# Side-chain changes in a minibinder against a DUF7742 protein

A tryptophan sits beside a phenylalanine in a loop of the target, a DUF7742 domain-containing protein from Paracoccaceae. That loop and the preceding helix form a site where aromatic rings mingle with basic side chains. A 71-residue minibinder with three helices is modelled against it. The structures and all effects on binding are informed guesses from computation, and none has been measured.

Target sequence: MRTITHADVVRVARSVMRVPEPCVRAEISRYLAQAHAADLYRKRFGRIHPFWGNGSLGGAVPHLPAGCMEHSLSSPAYLRAIASVIEAVLDWRDRAE

Starting binder sequence: SIAARLKRRIRRLKAEYPKGSKKEKRDLPILISSFESMLAKYQNASPARKAKLKVILAEMFKGGDDARDLQ

Predicted structure:
């Protein structure tokens, strides 16, 4: 998987704010797995994955709907979403080595 | 056809698996599953969606060094 940027974390956080809380961690883990697969695909075939992007975490996130809101760090739901993304990324790195 | 090309890539990757390093044996199933997902999405699609998917998937096979195992 490619280096994770601040923009990647923001994009994932925004995408999971509408996901039911019990499903949030699984959804983030799916994006991480898809980004990893897309990175392996790109390294092997020299092409962007048609469904999962270029190997970045943000590229594996499906389209954000037009109703996806601009959020501030004053929003507790947005802060919780960001925290969930960070925890999932740390967990992924520990398992992937 | 698109389906035939996807099946051929899956076959090639599966043939590499027994010869792979420990890391490759971890990674190749992920790549194979990626191609199997693309194939299933194409085969199960309505005719209208198949036409859209054909355009997207054909890009995989048109870019010289991008469309294959750098062959």
């Amino acid at each position: 998987m490619r280096t994770i940027t601040h923009a990647d974390v923001v994009r994932v956080a925004r995408s999971v704010m509408r996901v039911p809380e019990p499903c949030v961690r699984a959804e983030i883990s799916r994006y991480l797995a898809q980004a990893h697969a897309a990175d392996l695909y790109r390294k092997r075939f020299g092409r962007i994955h048609p469904f999962w992007g270029n190997g970045s975490l943000g590229g594996a996130v499906p389209h954000l709907p037009a109703g996806c809101m601009e959020h501030s760090l004053s929003s507790p739901a947005y802060l919780r979403a960001i925290a969930s993304v960070i925890e999932a990324v740390l967990d992924w790195r520990d398992r992937a080595e | 056809s698109i389906a035939a090309r996807l099946k051929r890539r899956i076959r090639r990757l599966k043939a590499e698996y027994p010869k792979g390093s420990k890391k490759e044996k971890r990674d190749l199933p992920i790549l194979i599953s990626s191609f199997e997902s693309m194939l299933a999405k194409y085969q199960n699609a309505s005719p209208a969606r198949k036409a859209k998917l054909k355009v997207i998937l054909a890009e995989m096979f048109k870019g010289g060094d991008d469309a294959r195992d750098l062959q």

The binder's second helix spans the site, from the target's His36 to its Trp52. The third helix meets the target loop, and the first reaches the target's Arg44. Each round applies substitutions to the best binder so far, called the parent.

## 1. Leu57→Val

With Leu57→Val in place, the target is predicted to be engaged less well than by the parent. Both side chains reach from the third helix to the target's Phe51, but in the variant the binder's Lys41 loses contact with that ring. The shorter, β-branched valine may support this cluster less well. Leu57 stays.

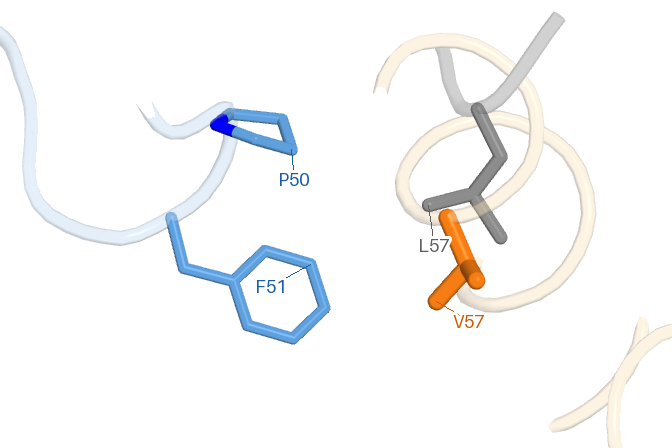
Leu57→Val near the target's Pro50 and Phe51, with the old side chain gray, the new one orange and target residues blue. The close-ups each come from a single predicted structure, whose polar contacts are dashed; the description keeps to bonds found in a majority of the models.

## 2. Glu16→Leu

The predicted affinity with Glu16→Leu trails that of the parent. Glu16, in the first helix, forms a salt bridge with the target's Arg44, which leucine only grazes. The binder also loses the hydrogen bond from Ser34 to the target's His49 and the contact from Lys41 to Phe51. Leaving the arginine without an acidic partner is a plausible cause, and Glu16 is kept.

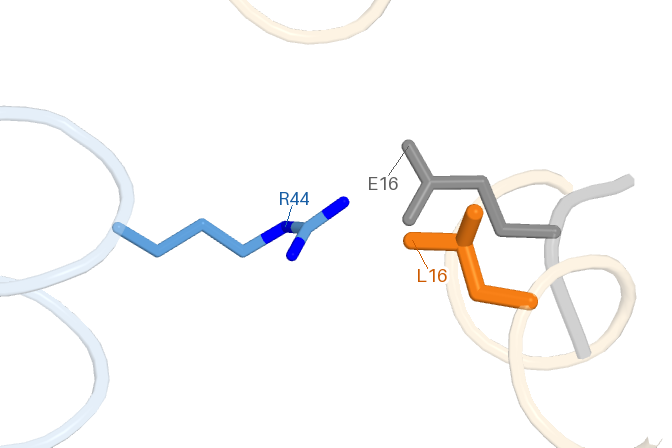
Glu16→Leu beside the target's Arg44.

## 3. Glu16→Lys/Ile30→Thr/Leu53→Glu/Asp69→Pro

What this variant does to modelled binding, relative to the parent, is essentially nothing. Lys16 gives up the salt bridge to the target's Arg44, but the binder's Glu24 forms one instead, and Leu13 and the new Pro69 rest against that arginine. Thr30 keeps the target's Ala37 and Leu40 while losing His36, and Glu53 still meets Phe51. The binder's Ser34 and Lys41 lose the same contacts as in round 2.

The replacement salt bridge may offset the losses, although the substitutions cannot be judged separately. The parent is unchanged.

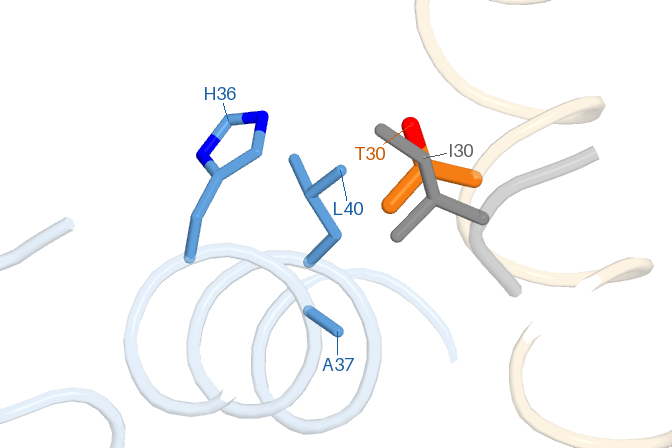
Ile30→Thr with the target's His36, Ala37 and Leu40.

## 4. Asp27→Phe

Asp27→Phe is flagged for a possible large loss of affinity. Asp27, in the second helix, lies against the target's Leu40. An aromatic ring might seem a good partner for leucine, yet the variant cannot be placed reliably on the target. The ring may be too bulky here, but there are no dependable contacts to confirm that. Asp27 remains.

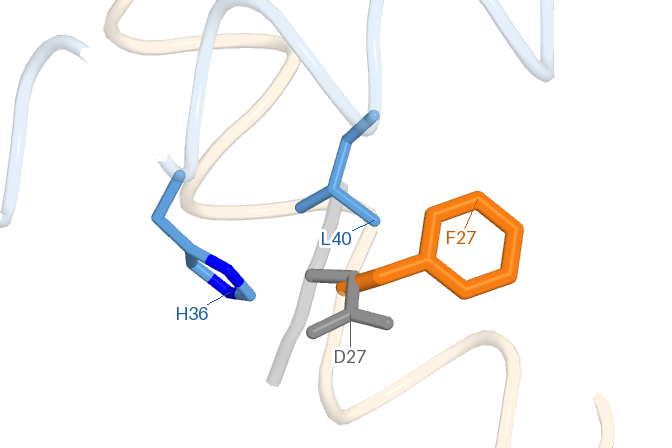
Asp27→Phe near the target's His36 and Leu40.

## 5. Leu13→Ile/Ser34→Gln/Met60→Glu/Arg68→Leu

Swapping in these substitutions is expected to leave a much weaker binder, and no trustworthy complex emerges. In the parent, Leu13 brushes the target's Arg44 and Phe45, while Ser34 hydrogen-bonds to His49 and touches Trp52. Met60 lies against the target's Tyr41 and Pro50, and Arg68 has no consistent partner. Crowding at position 34 or a charge at position 60 could be responsible, as could the change at position 13. The set is discarded.

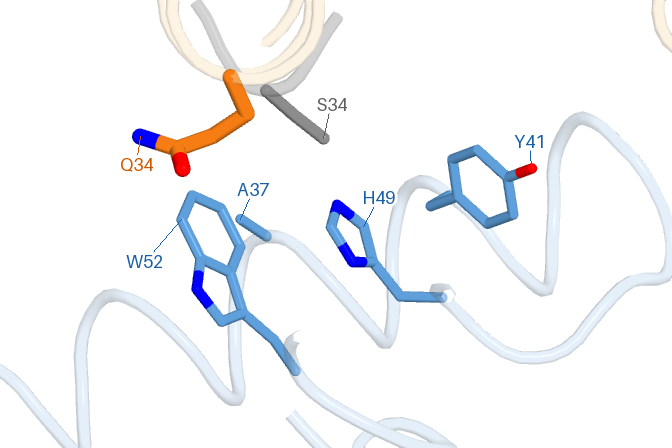
Ser34→Gln, with the variant laid onto the earlier design's pose, among the target's Ala37, Tyr41, His49 and Trp52.

## 6. Leu13→Val

With Leu13→Val in place, predicted engagement of the target is far poorer than the parent's, and the binder's position becomes uncertain. Leu13 only skims the target's Arg44 and Phe45, so its contacts do not explain a loss this large. Leucine's shape may help seat the first helix against the rest of the binder. It is retained.

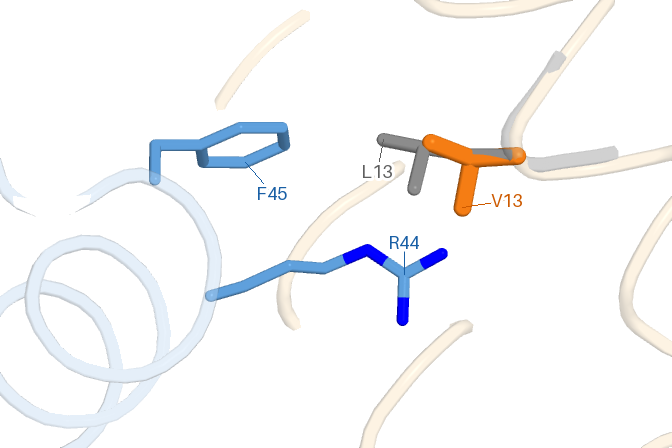
Leu13→Val near the target's Arg44 and Phe45.

## 7. Met60→Gln

The computed affinity conferred by Met60→Gln exceeds that of the parent. Glutamine preserves this third-helix position's contacts with the target's Tyr41 and Pro50 and adds a hydrogen bond to Tyr41. The binder's Met38 also comes to rest on that tyrosine. Glutamine has about the reach of methionine but ends in a neutral polar group, which plausibly suits a partner bearing a hydroxyl. Gln60 is carried forward.

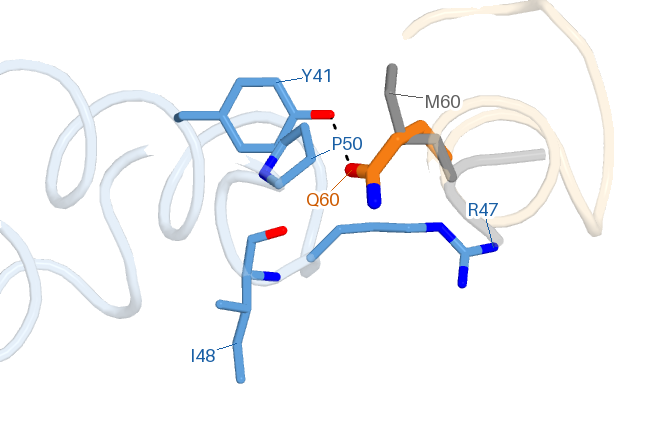
Met60→Gln among the target's Tyr41, Arg47, Ile48 and Pro50.

## 8. Ser37→Ile

Relative to the parent, Ser37→Ile improves predicted binding. Position 37, in the second helix, touches the target's Trp52 before and after the change. Isoleucine offers the indole ring more nonpolar surface than serine does, so the gain probably comes from making more of an existing contact. Ile37 joins Gln60 in the parent.

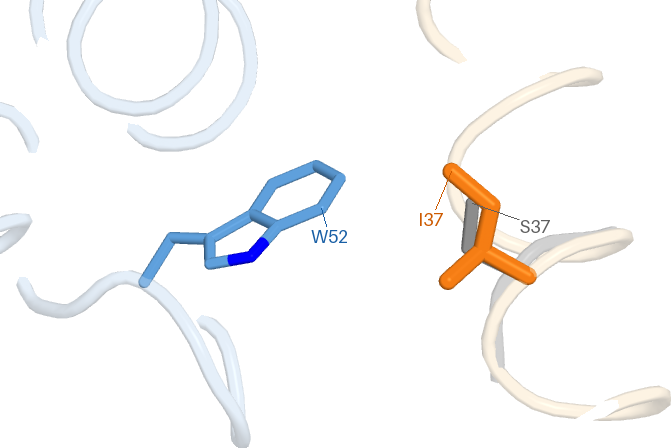
Ser37→Ile against the target's Trp52.

## 9. Asp66→Glu

Asp66→Glu is flagged as probably making no difference to affinity. The position lies in the binder's C-terminal tail, where neither residue holds a lasting contact with the target. The substitution preserves the charge and adds only a methylene group, so little change is unsurprising. It is not adopted in this round.

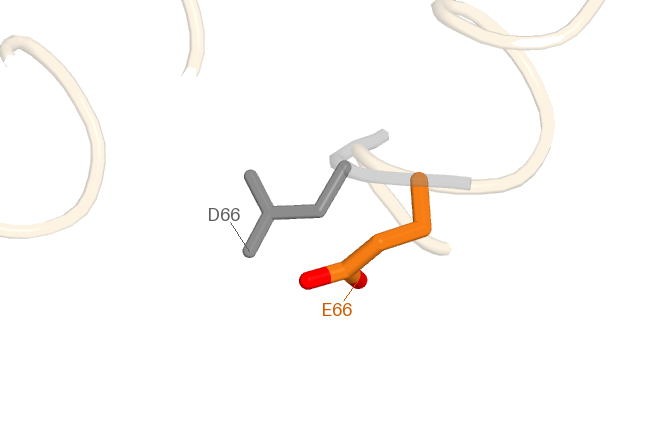
Asp66→Glu, with no target residue near enough to be drawn.

## 10. Arg9→Tyr/Leu13→Asn/Asp27→Asn/Leu57→Met

Swapping in this set is predicted to weaken the binder greatly, and the modelled complex is too uncertain to read. In the parent, Arg9 leans on the target's Phe45, and Leu13 lightly meets Arg44 and Phe45. Asp27 touches the target's Leu40, and Leu57 touches Pro50. Positions 13, 27 and 57 have each proved sensitive alone, so the loss cannot be assigned to any one substitution. The parent stands.

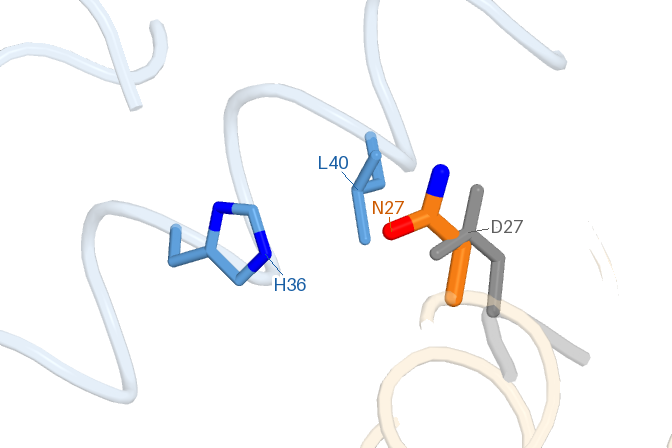
Asp27→Asn near the target's His36 and Leu40.

## 11. Leu57→Met

With only Leu57→Met in place, the target is modelled as less well engaged than by the parent. The side chain trades its contact with the target's Pro50 for one with Phe51. Both the shorter valine and the flexible, unbranched methionine fall short, which suggests that leucine's shape matters beyond its hydrophobicity. Leu57 stays.

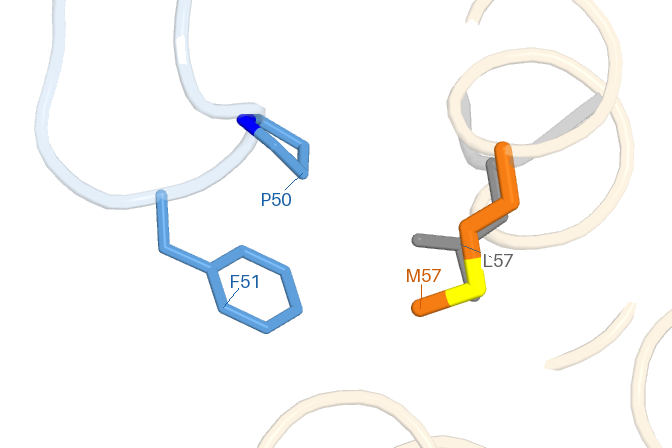
Leu57→Met beside the target's Pro50 and Phe51.

## 12. Glu24→Asp

The expected affinity with Glu24→Asp roughly equals that of the parent. Neither acid, near the start of the second helix, touches the target consistently. Glu24 reaches the target's Arg44 in round 3, where Glu16 is absent, but this parent keeps Glu16 and appears not to need it for that role. The substitution is not kept.

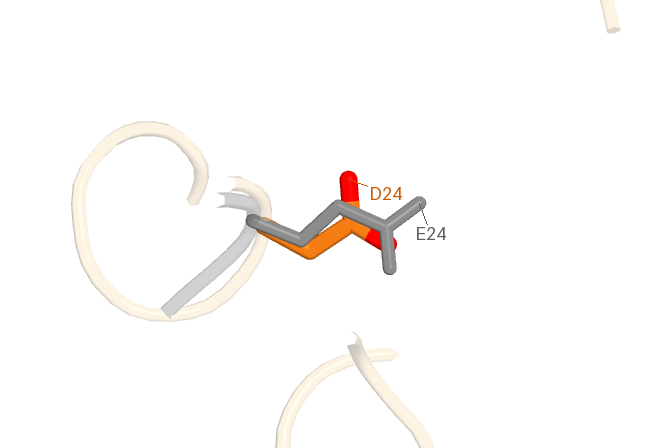
Glu24→Asp, with no target residue close enough to appear.

## 13. Gln60→Phe

Gln60→Phe sharply reduces predicted binding relative to the parent. Phenylalanine touches the target's Tyr41 and Arg47 and makes a backbone hydrogen bond with Arg47, while the binder's Leu70 gains contact with Phe45. However, the hydrogen bond to Tyr41 and the contact with Pro50 both disappear. A large, rigid ring probably fits poorly between the target's helix and loop, despite the new contacts. Gln60 is retained.

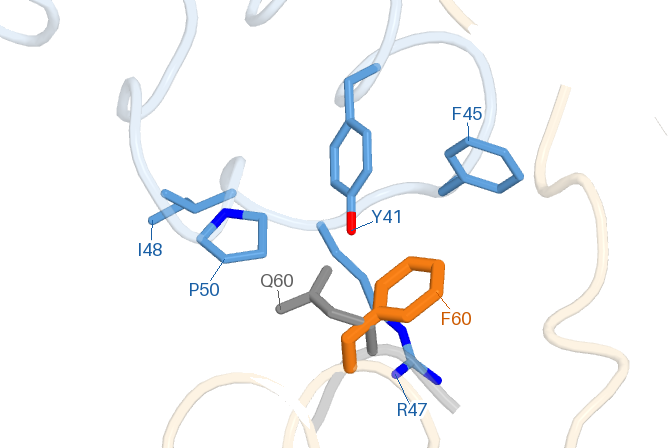
Gln60→Phe among the target's Tyr41, Phe45, Arg47 and Pro50.

## 14. Leu13→Phe

Leu13→Phe is flagged for a possible loss of affinity. The ring makes fuller contact with the target's Arg44 and Phe45 than leucine does, so the contacts do not account for the result. With both smaller and larger replacements disfavored, position 13 may depend more on its fit within the binder than on its reach toward the target. Leu13 stays.

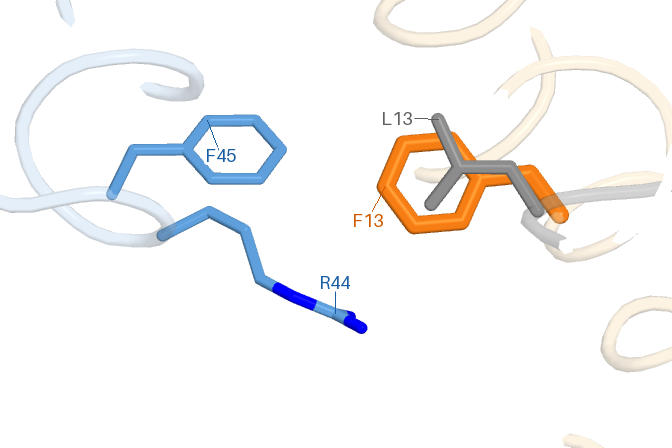
Leu13→Phe next to the target's Arg44 and Phe45.

## 15. Lys41→Leu

Swapping in Lys41→Leu is expected to give a weaker binder than the parent. Both residues reach from the second helix to the target's Phe51, leaving no clear explanation in the contacts. Lysine may suit this spot because its long aliphatic chain can lie along the ring while its charged tip stays in water. Lys41 is kept.

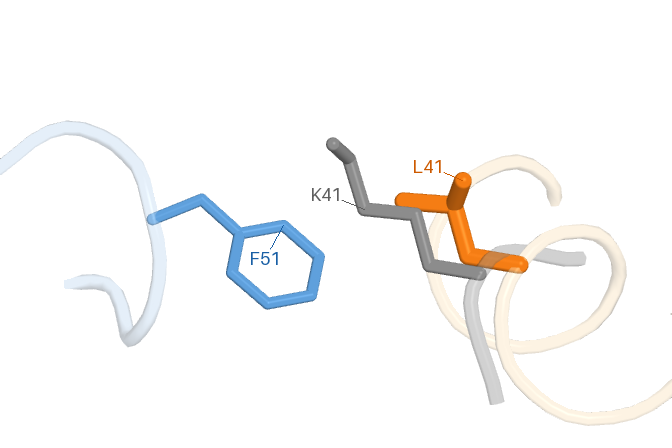
Lys41→Leu against the target's Phe51.

## 16. Gln60→Ala/Gly64→Phe/Asp66→Glu/Arg68→Pro

With these substitutions in place, the target is predicted to be engaged better than by the parent. Ala60 gives up the target's Tyr41, keeps Pro50 and makes a backbone hydrogen bond with Arg47. In the tail, Phe64 settles against the target's Phe45 and Arg47, where glycine had no regular contact. Pro68 removes a positive charge that lay close to Arg47, and neither it nor Glu66 holds a steady contact.

Elsewhere, the binder's Ile30 gains the target's His36, Leu57 gains Phe51, and Ser34 trades its hydrogen bond to His49 for contact with Trp52. The binder's Met38 leaves Tyr41, and Glu59 loses its backbone hydrogen bond with Arg47.

The added aromatic contact and the relief of charge repulsion are both plausible contributors, but neither is tested alone. Asp66→Glu, neutral in round 9, is a less likely cause. All four substitutions are carried forward.

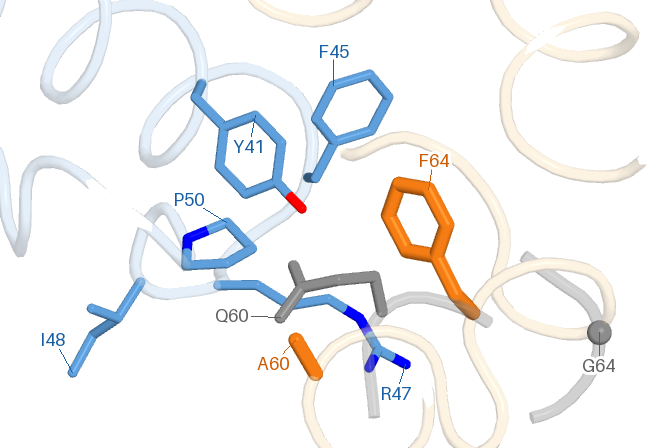
Gln60→Ala and Gly64→Phe with the target's Tyr41, Phe45, Arg47 and Pro50.

## 17. Leu31→His/Ile37→Arg/Leu57→Phe/Lys62→Arg

The computed affinity of this variant falls far below that of the parent. His31, in the second helix, keeps the target's Leu40 and Arg44 but exchanges Tyr41 for Phe45. Arg37 still meets Trp52, Phe57 still meets Pro50 and Phe51, and Arg62 preserves the backbone hydrogen bond with Arg47. The binder's Ser34 moves from Trp52 back to a hydrogen bond with His49, Met38 shifts from His49 to Tyr41, and Ile30 loses His36.

Polar side chains at the formerly hydrophobic positions 31 and 37 may be costly, as may the bulk at position 57, but their effects cannot be separated. The set is dropped.

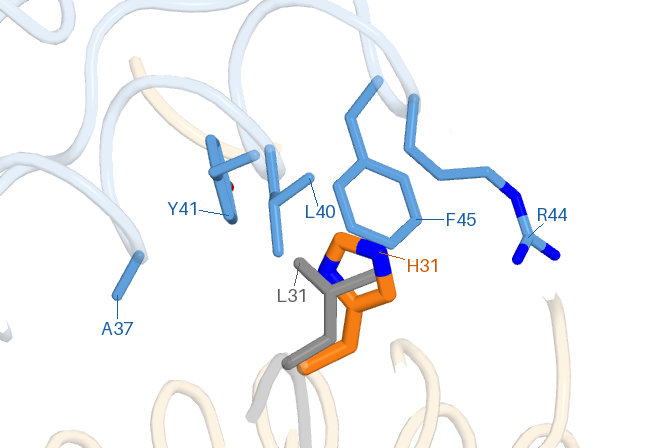
Leu31→His among the target's Ala37, Leu40, Tyr41, Arg44 and Phe45.

## The final design

The best design is the round 16 variant, which differs from the start by Ser37→Ile/Met60→Ala/Gly64→Phe/Asp66→Glu/Arg68→Pro. Its predicted binding is far better than that of the starting binder, and its interface is modelled with confidence.

Final binder sequence: SIAARLKRRIRRLKAEYPKGSKKEKRDLPILISSFEIMLAKYQNASPARKAKLKVILAEAFKGFDEAPDLQ

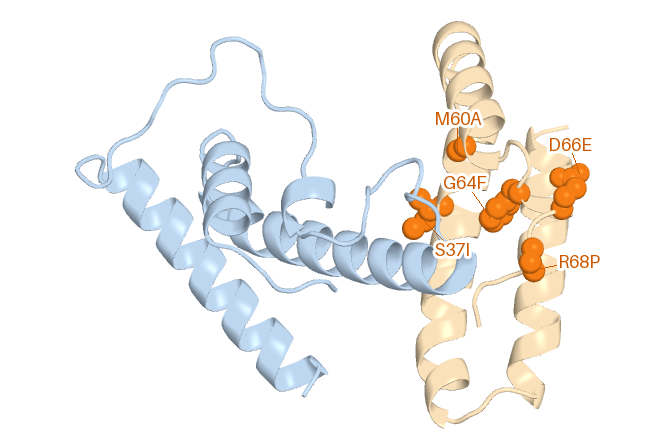
The final complex, with the target pale blue, the binder pale orange and the side chains that differ from the start as orange spheres.

## What the target wants from a binder

The predictions favor a largely hydrophobic second helix laid across the site. The binder's Ile30, Leu31 and Phe35 cover the target helix around Leu40, Tyr41 and Phe45. Its Met38 meets the target's His49, Pro50 and Phe51, with Lys41, Leu53 and Leu57 also gathered around Phe51. Isoleucine is preferred over serine at position 37, facing the target's Trp52, while leucine is the favored residue at 57 and lysine is preferred to leucine at 41.

The target's arginines appear to want acidic or backbone partners. In the final model, Arg44 pairs with the binder's Glu16 and Asp69, and Arg47 makes backbone hydrogen bonds with binder positions 60, 62 and 63. The tail adds Phe64 and Leu70 against the target's Phe45. Position 60 does well with glutamine, or with alanine when accompanied by Phe64 and Pro68. Conservative acid swaps at positions 24 and 66 make little difference.

The predictions disfavor phenylalanine at binder positions 27 and 60, either valine or phenylalanine in place of Leu13, and loss of Glu16 without another acid to meet the target's Arg44. More tentatively, they favor keeping positive charge away from the target's Arg47 and keeping binder positions 31 and 37 nonpolar.